Q: The target is a DUF2141 domain-containing protein from Roseobacteraceae: MNKLFALTLFGAVLPLGALAEGVTLTVEGLRNDRGEVLVAVFDQAEAFDRLDFDKVVDFAEIPAHMGQVVHQFRALTSGPYAIFLFHDENSDQDLNFEGTTLLEGLGASGAANSGDDPDFSAASFPSGPVRIKVHYEE

The starting binder is a nanobody: EVQLVESGGGLVQPGGSLRLSCAASDYISGRYALGWYRQAPGKGREFVAAIFYGDSTNYADSVKGRFTISRDNSKNTVYLQMNSLRAEDTAVYYCAAINILNPNAAYWGQGTQVTVSS

Structure prediction before any mutation:
Amino acid sequence: MNKLFALTLFGAVLPLGALAEGVTLTVEGLRNDRGEVLVAVFDQAEAFDRLDFDKVVDFAEIPAHMGQVVHQFRALTSGPYAIFLFHDENSDQDLNFEGTTLLEGLGASGAANSGDDPDFSAASFPSGPVRIKVHYEE
Amino acid sequence: EVQLVESGGGLVQPGGSLRLSCAASDYISGRYALGWYRQAPGKGREFVAAIFYGDSTNYADSVKGRFTISRDNSKNTVYLQMNSLRAEDTAVYYCAAINILNPNAAYWGQGTQVTVSS
Repeated sequence: MNKLFALTLFGAVLPLGALAEGVTLTVEGLRNDRGEVLVAVFDQAEAFDRLDFDKVVDFAEIPAHMGQVVHQFRALTSGPYAIFLFHDENSDQDLNFEGTTLLEGLGASGAANSGDDPDFSAASFPSGPVRIKVHYEE
Repeated sequence: EVQLVESGGGLVQPGGSLRLSCAASDYISGRYALGWYRQAPGKGREFVAAIFYGDSTNYADSVKGRFTISRDNSKNTVYLQMNSLRAEDTAVYYCAAINILNPNAAYWGQGTQVTVSS
């Protein structure tokens, strides 16, 4: 293989392939630095629509930081995906309620406003970047 | 459309026990917190107990240690075991399924009467 051909293969393939792989999640709207953001990734419509956490394709615990955090799921190269997440401020790995009032912030892909409840079709995105805003109840 | 039907209410003496059941007409997804509320005569509806995915539970202070919420997903049914009943527990008990992402999207049962009287 000559020198010119080898150079072209290295330059064209490696940079583009590396930039195209995985999901890069940006979680926005975090209100403090306490605890973690717990992230559940789904690639099956039925599992997402039911929030069946036994059937996630990937999961992450991300240390919380006021404002935003970023996490990369390098293995998630196929898509489509949907994400549910919450801000576990007390690190109990559970959603906390007081009556009907949710005590923790929630987010989902496709949920731009508080109270949005997208199904998988509305929530799904291809591999690559995704931004999810956390919404807190009063 | 999901319908919730409560059963197991009745008249019981103080110190007695009842078990309430709430049968759903269809599958209730993990998107819903399942719970019990009650309304005594002349009072507003108040929270009693809730259960959600992973079987995490939450109770009103007035019932902690006496009431136990549970569910059987194979039967689409939520239970409330009520022990050490008191006159103050007299109320209509309602089953609810409340959407975690949108609390305004809820299903409510018709209610079952519980009367604790000598």

With each chain numbered sequentially, where do they meet?

A: The binder's first loop, CDR1, lies against target Phe48 to Leu51 and reaches Asp117. CDR2 meets target Phe53, Asp94, Leu95 and Phe97, CDR3 covers target Phe84, Leu106 and Asp117, and the framework touches target Gly99 and Thr100. All structures and outcomes here are computed predictions, untested by experiment.

Q: Binder Arg31 forms a salt bridge with target Asp117 and hydrogen bonds to the target backbone at Phe48, Asp49 and Pro118. Is valine in place of Arg31 harmful or helpful?

A: Very harmful, apparently, going by the prediction. The mutant has no reliable placement on the target. Valine is short and uncharged, so it probably cannot anchor the loop as arginine does. Arg31 stays.

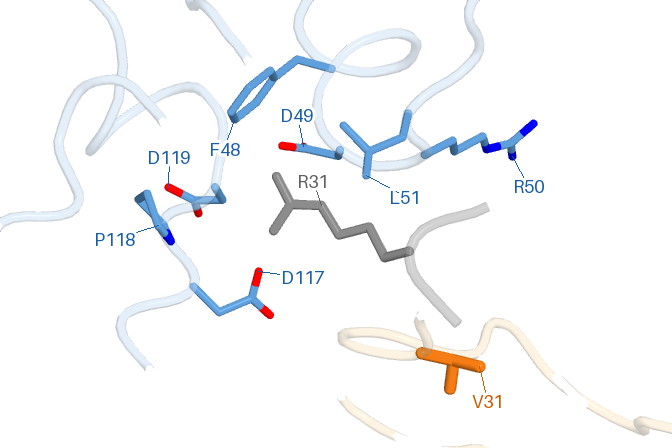
Valine (orange) in place of Arg31 (gray), overlaid on the earlier pose, with target residues including Phe48, Asp49, Asp117 and Pro118 in blue. Each close-up shows one of several predicted models, with close polar atoms joined by dashes; the description keeps to bonds found in a majority of the models.

Q: Binder Ile98 touches target Thr100, and binder Leu101 touches target Phe84, Leu106 and Asp117. Is valine in place of Ile98, with methionine in place of Leu101, likely to harm binding?

A: No, it is predicted to be beneficial, and this mutant becomes the parent sequence, the base for further replacements. Both residues keep their partners, while binder Tyr37 gains a hydrogen bond to target Thr100, and binder Asn58 one to the backbone of target Gly99. A smaller valine and flexible methionine may let the surfaces settle together, though their effects cannot be separated.

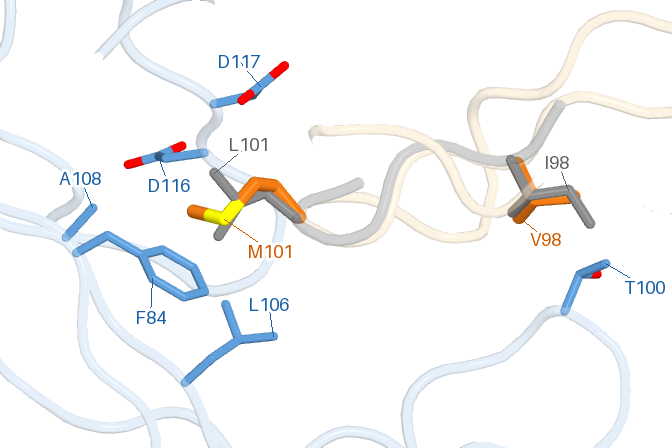
Valine in place of Ile98 and methionine in place of Leu101, near target Phe84, Thr100, Leu106 and Asp117.

Q: Binder Ser56 hydrogen bonds to target Asp94. What's the binding outcome of asparagine in place of Ser56?

A: A predicted improvement, which is carried forward. Asparagine keeps that bond and adds one to the backbone of target Leu95, probably because its amide reaches farther than serine's hydroxyl.

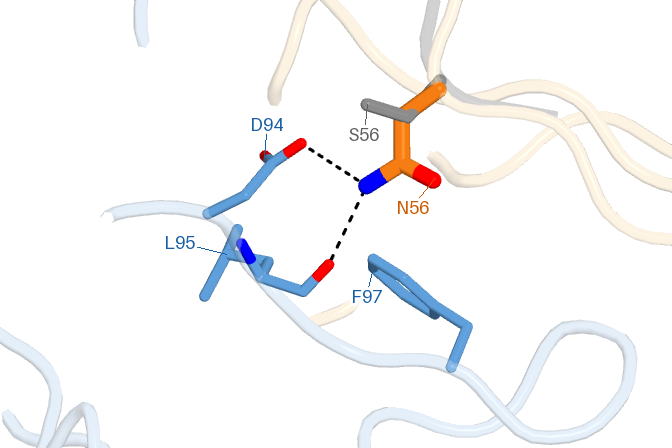
Asparagine in place of Ser56, beside target Asp94, Leu95 and Phe97.

Q: Binder Asn56 now holds those bonds, and Val98 rests against target Thr100. Might aspartate in place of Asn56, with tyrosine in place of Val98, bind more poorly?

A: Yes, far poorer binding is expected, so neither is kept. Tyrosine still touches target Thr100, but aspartate loses the hydrogen bonds and puts a negative charge beside target Asp94. Repulsion is a likely cause, although tyrosine's bulk could contribute.

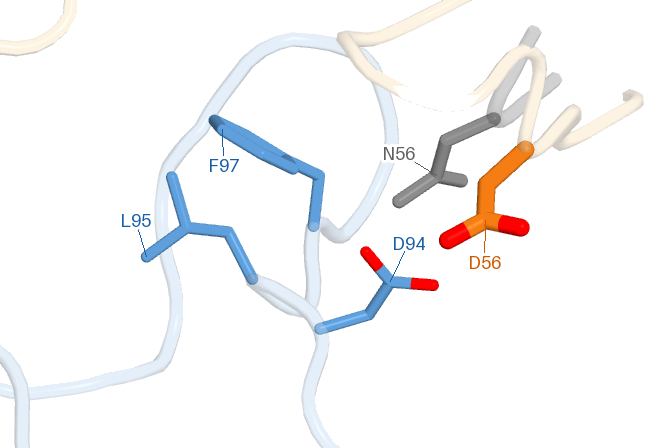
Aspartate in place of Asn56, beside target Asp94, Leu95 and Phe97.

Q: Binder Phe52 lies against target Phe53, Leu95 and Phe97. With methionine in place of Phe52 and glutamine in place of the hydrogen-bonding Asn56, does the mutant bind more tightly than the parent sequence?

A: No; predicted binding is weaker, and both are dropped. Methionine retains only target Phe97, while glutamine bonds to the backbone of target Leu95 but loses Asp94. The ring's breadth and the shorter amide may both fit better here.

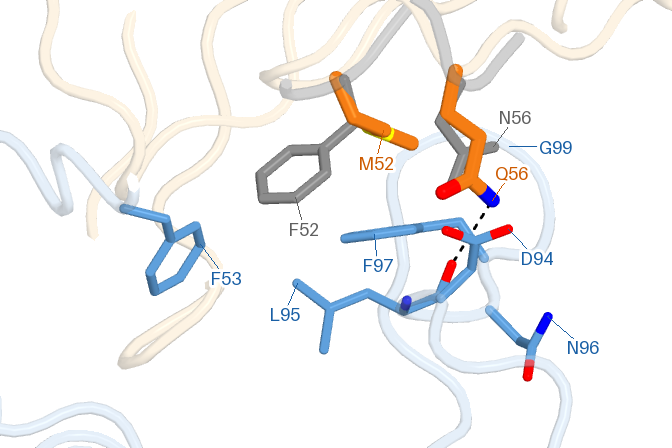
Methionine in place of Phe52 and glutamine in place of Asn56, near target Phe53, Asp94, Leu95 and Phe97.

Q: Binder Asn58 bonds to the backbone of target Gly99, and binder Ile100 touches target Phe84 and Phe97. Tell me whether histidine in place of Asn58, with valine in place of Ile100, gains or loses affinity.

A: It loses predicted affinity, so the parent sequence stands. Histidine trades the backbone bond for contact with target Phe97, valine no longer reaches target Phe84, and binder Asn56 loses its bond to target Leu95. Poorer filling of the hydrophobic patch is one plausible cause.

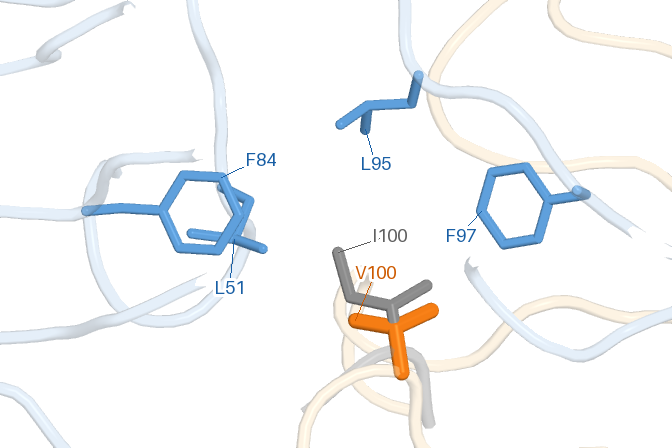
Valine in place of Ile100, near target Leu51, Phe84, Leu95 and Phe97.

Q: Binder Tyr53 hydrogen bonds to target Asp52 and Asp54 and touches Phe53 between them, while binder Asn102 touches target Gly115. Is leucine in place of both Tyr53 and Asn102 harmful or helpful?

A: Harmful, apparently, with a large predicted loss, and neither is retained. Binder Leu53 touches target Phe53 and Leu95 but makes no hydrogen bonds, and binder Leu102 still meets target Gly115. Losing polar character at either position could be responsible.

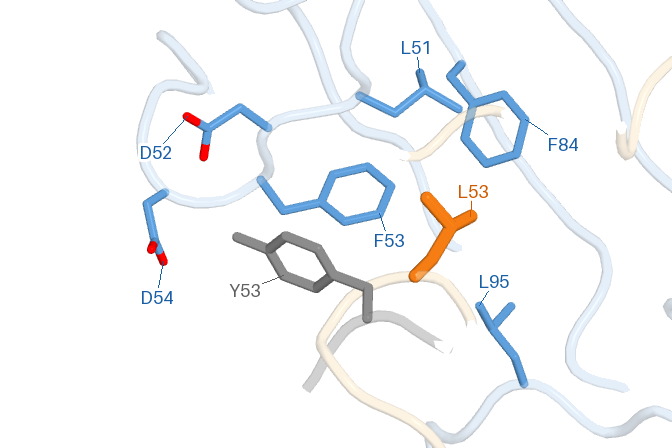
Leucine in place of Tyr53, near target Asp52, Phe53, Asp54 and Leu95.

Q: In the binder, Tyr27 leans on target Arg50, Arg31 bridges to target Asp117, and Leu34 grazes target Thr100. Are glutamine in place of Tyr27, asparagine in place of Arg31 and threonine in place of Leu34 likely to harm binding?

A: Yes, they are predicted to be harmful and are set aside. The binder shifts, with glutamine still on target Arg50 and threonine making no lasting contact. Asparagine hydrogen bonds to target Asp117 but lacks arginine's salt bridge and backbone bonds, which probably explains part of the loss.

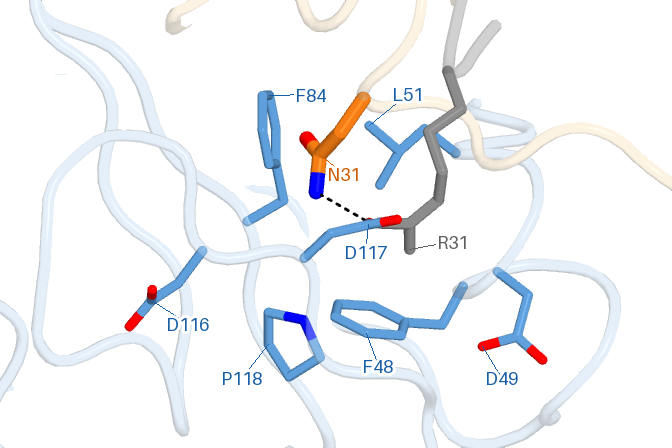
Asparagine in place of Arg31, near target Phe48, Asp49 and Asp117.

Q: Binder Gly30 shares a backbone hydrogen bond with target Arg50, while binder Tyr53 and Asn58 make the bonds already described. What's the binding outcome of glutamate in place of Gly30, leucine in place of Tyr53 and histidine in place of Asn58?

A: No meaningful shift is predicted, and the parent sequence stays. Glutamate forms a salt bridge with target Arg50, leucine keeps only target Phe53, and histidine this time preserves the bond to target Gly99. Gains and losses may cancel, or each may be small.

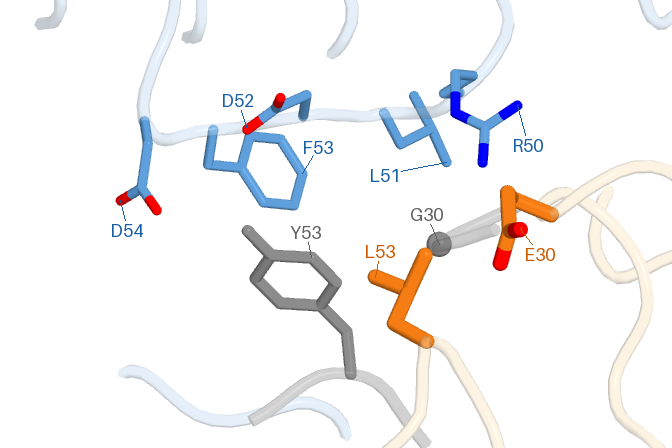
Glutamate in place of Gly30 and leucine in place of Tyr53, along target Arg50 to Asp54.

Q: Might glycine alone in place of Tyr53, the binder's contact with target Asp52, Phe53 and Asp54, be expected to bind more poorly?

A: No; similar binding is expected, leaving the parent sequence as it is. Glycine has no stable contact with the target, so tyrosine's bonds seem to add little, perhaps because water serves as well. That casts suspicion on leucine in place of Asn102 in the earlier double-leucine mutant.

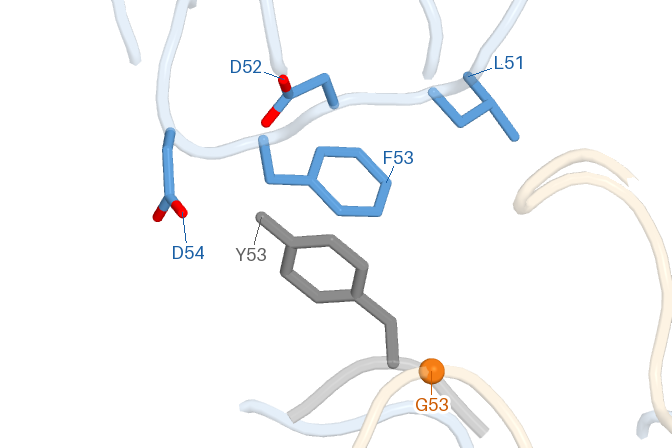
Glycine in place of Tyr53, beside target Asp52, Phe53 and Asp54.

Q: Binder Gly35 only brushes target Thr100, and binder Asn99 hydrogen bonds to target Asp117. With alanine in place of Gly35 and glutamate in place of Asn99, is binding tighter than for the parent sequence?

A: No; modelled binding is much weaker, and both are discarded. Alanine remains marginal to the interface, while glutamate loses the bond and brings its negative charge close to target Asp117. Repulsion again seems likely, though alanine might also disturb the binder's own packing.

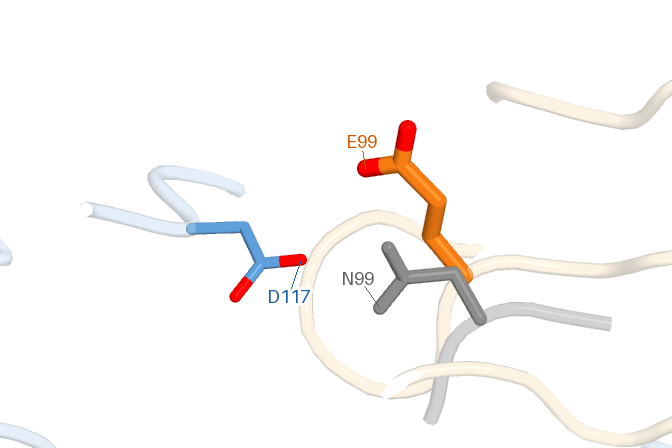
Glutamate in place of Asn99, beside target Asp117.

Q: Binder Tyr27 contacts target Arg50, and binder Phe52 spans target Phe53, Leu95 and Phe97. Tell me whether aspartate in place of Tyr27, with isoleucine in place of Phe52, gains or loses affinity.

A: It loses affinity in the prediction and is not carried forward. Aspartate gains a salt bridge to target Arg50, but isoleucine, like methionine before it, reaches only target Phe97. Together those mutants suggest that binder position 52 needs an aromatic ring.

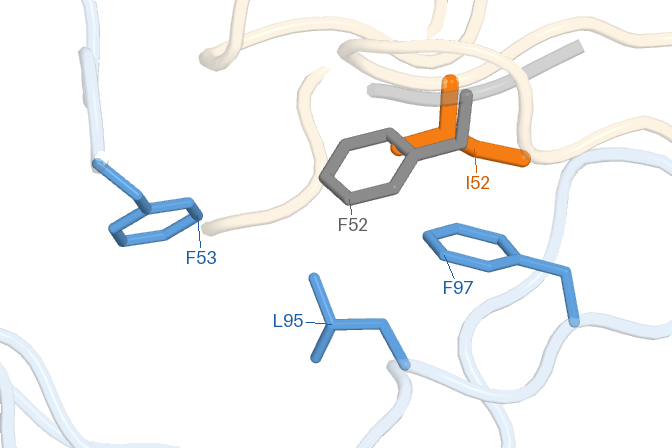
Isoleucine in place of Phe52, near target Phe53, Leu95 and Phe97.

Q: Binder Ala33 sits against target Phe97 and Thr100, and binder Asn56 bonds to target Asp94 and Leu95. Is histidine in place of Ala33, with leucine in place of Asn56, harmful or helpful?

A: Harmful, apparently, and by a wide predicted margin, so the parent sequence holds. Histidine keeps alanine's partners, while leucine scarcely reaches target Asp94 and Leu95. The missing hydrogen bonds probably matter, and histidine may also crowd its neighbours.

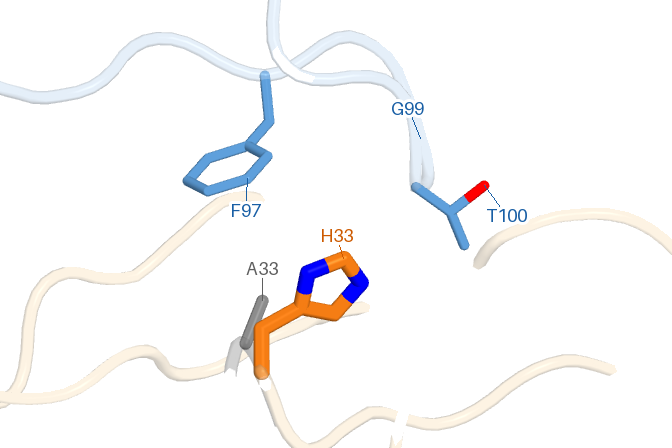
Histidine in place of Ala33, near target Phe97, Gly99 and Thr100.

Q: Next to binder Ala33 and its contacts, Leu34 skims target Thr100. Is valine in place of Ala33, with isoleucine in place of Leu34, likely to harm binding?

A: No, the prediction is a benefit, and both enter the parent sequence. Valine touches the same target Phe97 and Thr100, and isoleucine has no persistent target contact. The contacts do not explain the gain, though a snugger fit or steadier loop is possible.

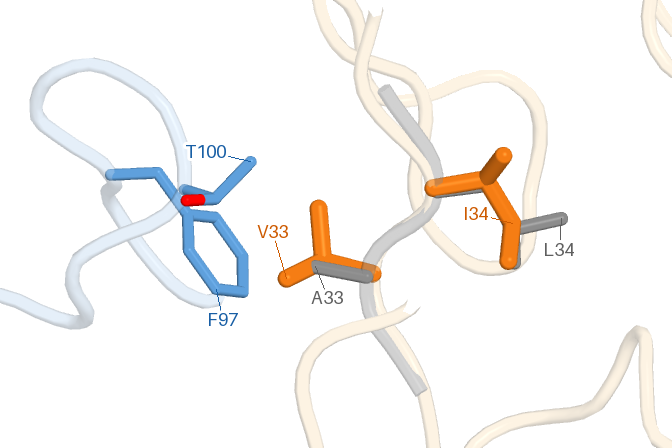
Valine in place of Ala33 and isoleucine in place of Leu34, with target Phe97 and Thr100.

Q: In this binder, Phe52 touches target Leu95 and Phe97, Tyr53 bonds along target Asp52 to Asp54, and Ile100 meets target Phe84 and Phe97. What's the binding outcome of tyrosine in place of Phe52, glycine in place of Tyr53 and phenylalanine in place of Ile100?

A: A predicted improvement, and all are kept. Tyrosine preserves the ring's contacts, and glycine gives up those at its position. Phenylalanine keeps isoleucine's partners and adds target Leu51, Leu102 and Leu106. Fuller hydrophobic packing is the likeliest reason, although no mutant isolates it.

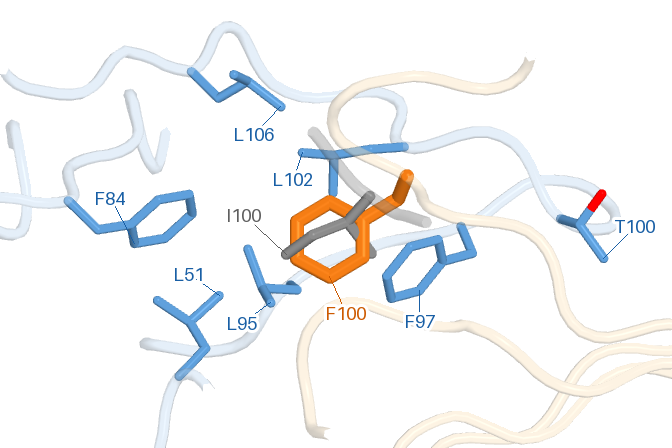
Phenylalanine in place of Ile100, among target Leu51, Phe84, Phe97, Leu102 and Leu106.

Q: Which design is best overall?

A: That last mutant, which has a confidently modelled interface and is predicted to bind far better than the starting nanobody. It carries Val33, Ile34, Tyr52, Gly53, Asn56, Val98, Phe100 and Met101: EVQLVESGGGLVQPGGSLRLSCAASDYISGRYVIGWYRQAPGKGREFVAAIYGGDNTNYADSVKGRFTISRDNSKNTVYLQMNSLRAEDTAVYYCAAVNFMNPNAAYWGQGTQVTVSS

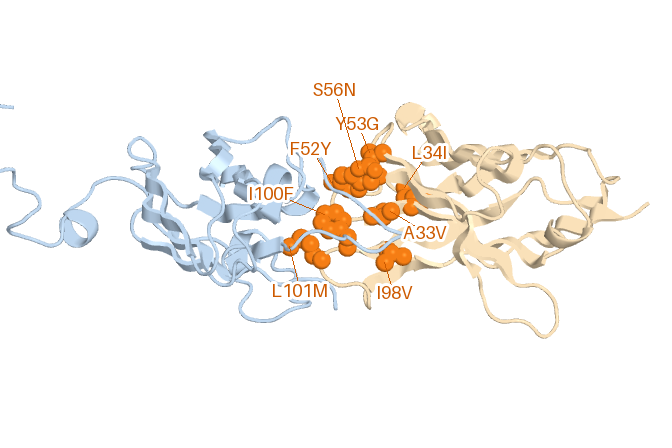
The final complex, with the target pale blue, the binder pale orange and side chains that differ from the start as orange spheres.

Q: What does this target want from a binder?

A: The predictions favor hydrophobic packing flanked by well-placed polar groups. On the binder, the clearest cases are arginine at 31, joining target Asp117 to the backbone around target Phe48, and asparagine at 56, bonding to target Asp94 and Leu95.

Combined replacements suggest an aromatic ring at binder position 52 over target Leu95 and Phe97, and large hydrophobic side chains at 100 and 101 against target Phe84 and Leu106. They also point to compact valines at 33 and 98 beside target Thr100, and neutral polar residues at 99 and 102. The side chain at binder position 53 appears dispensable.

The predictions disfavor shortening binder Arg31, removing the ring at 52, and placing acidic residues beside target Asp94 or Asp117. Neither mutant with a new salt bridge to target Arg50 comes out ahead, so an added contact needs weighing against whatever is given up with it.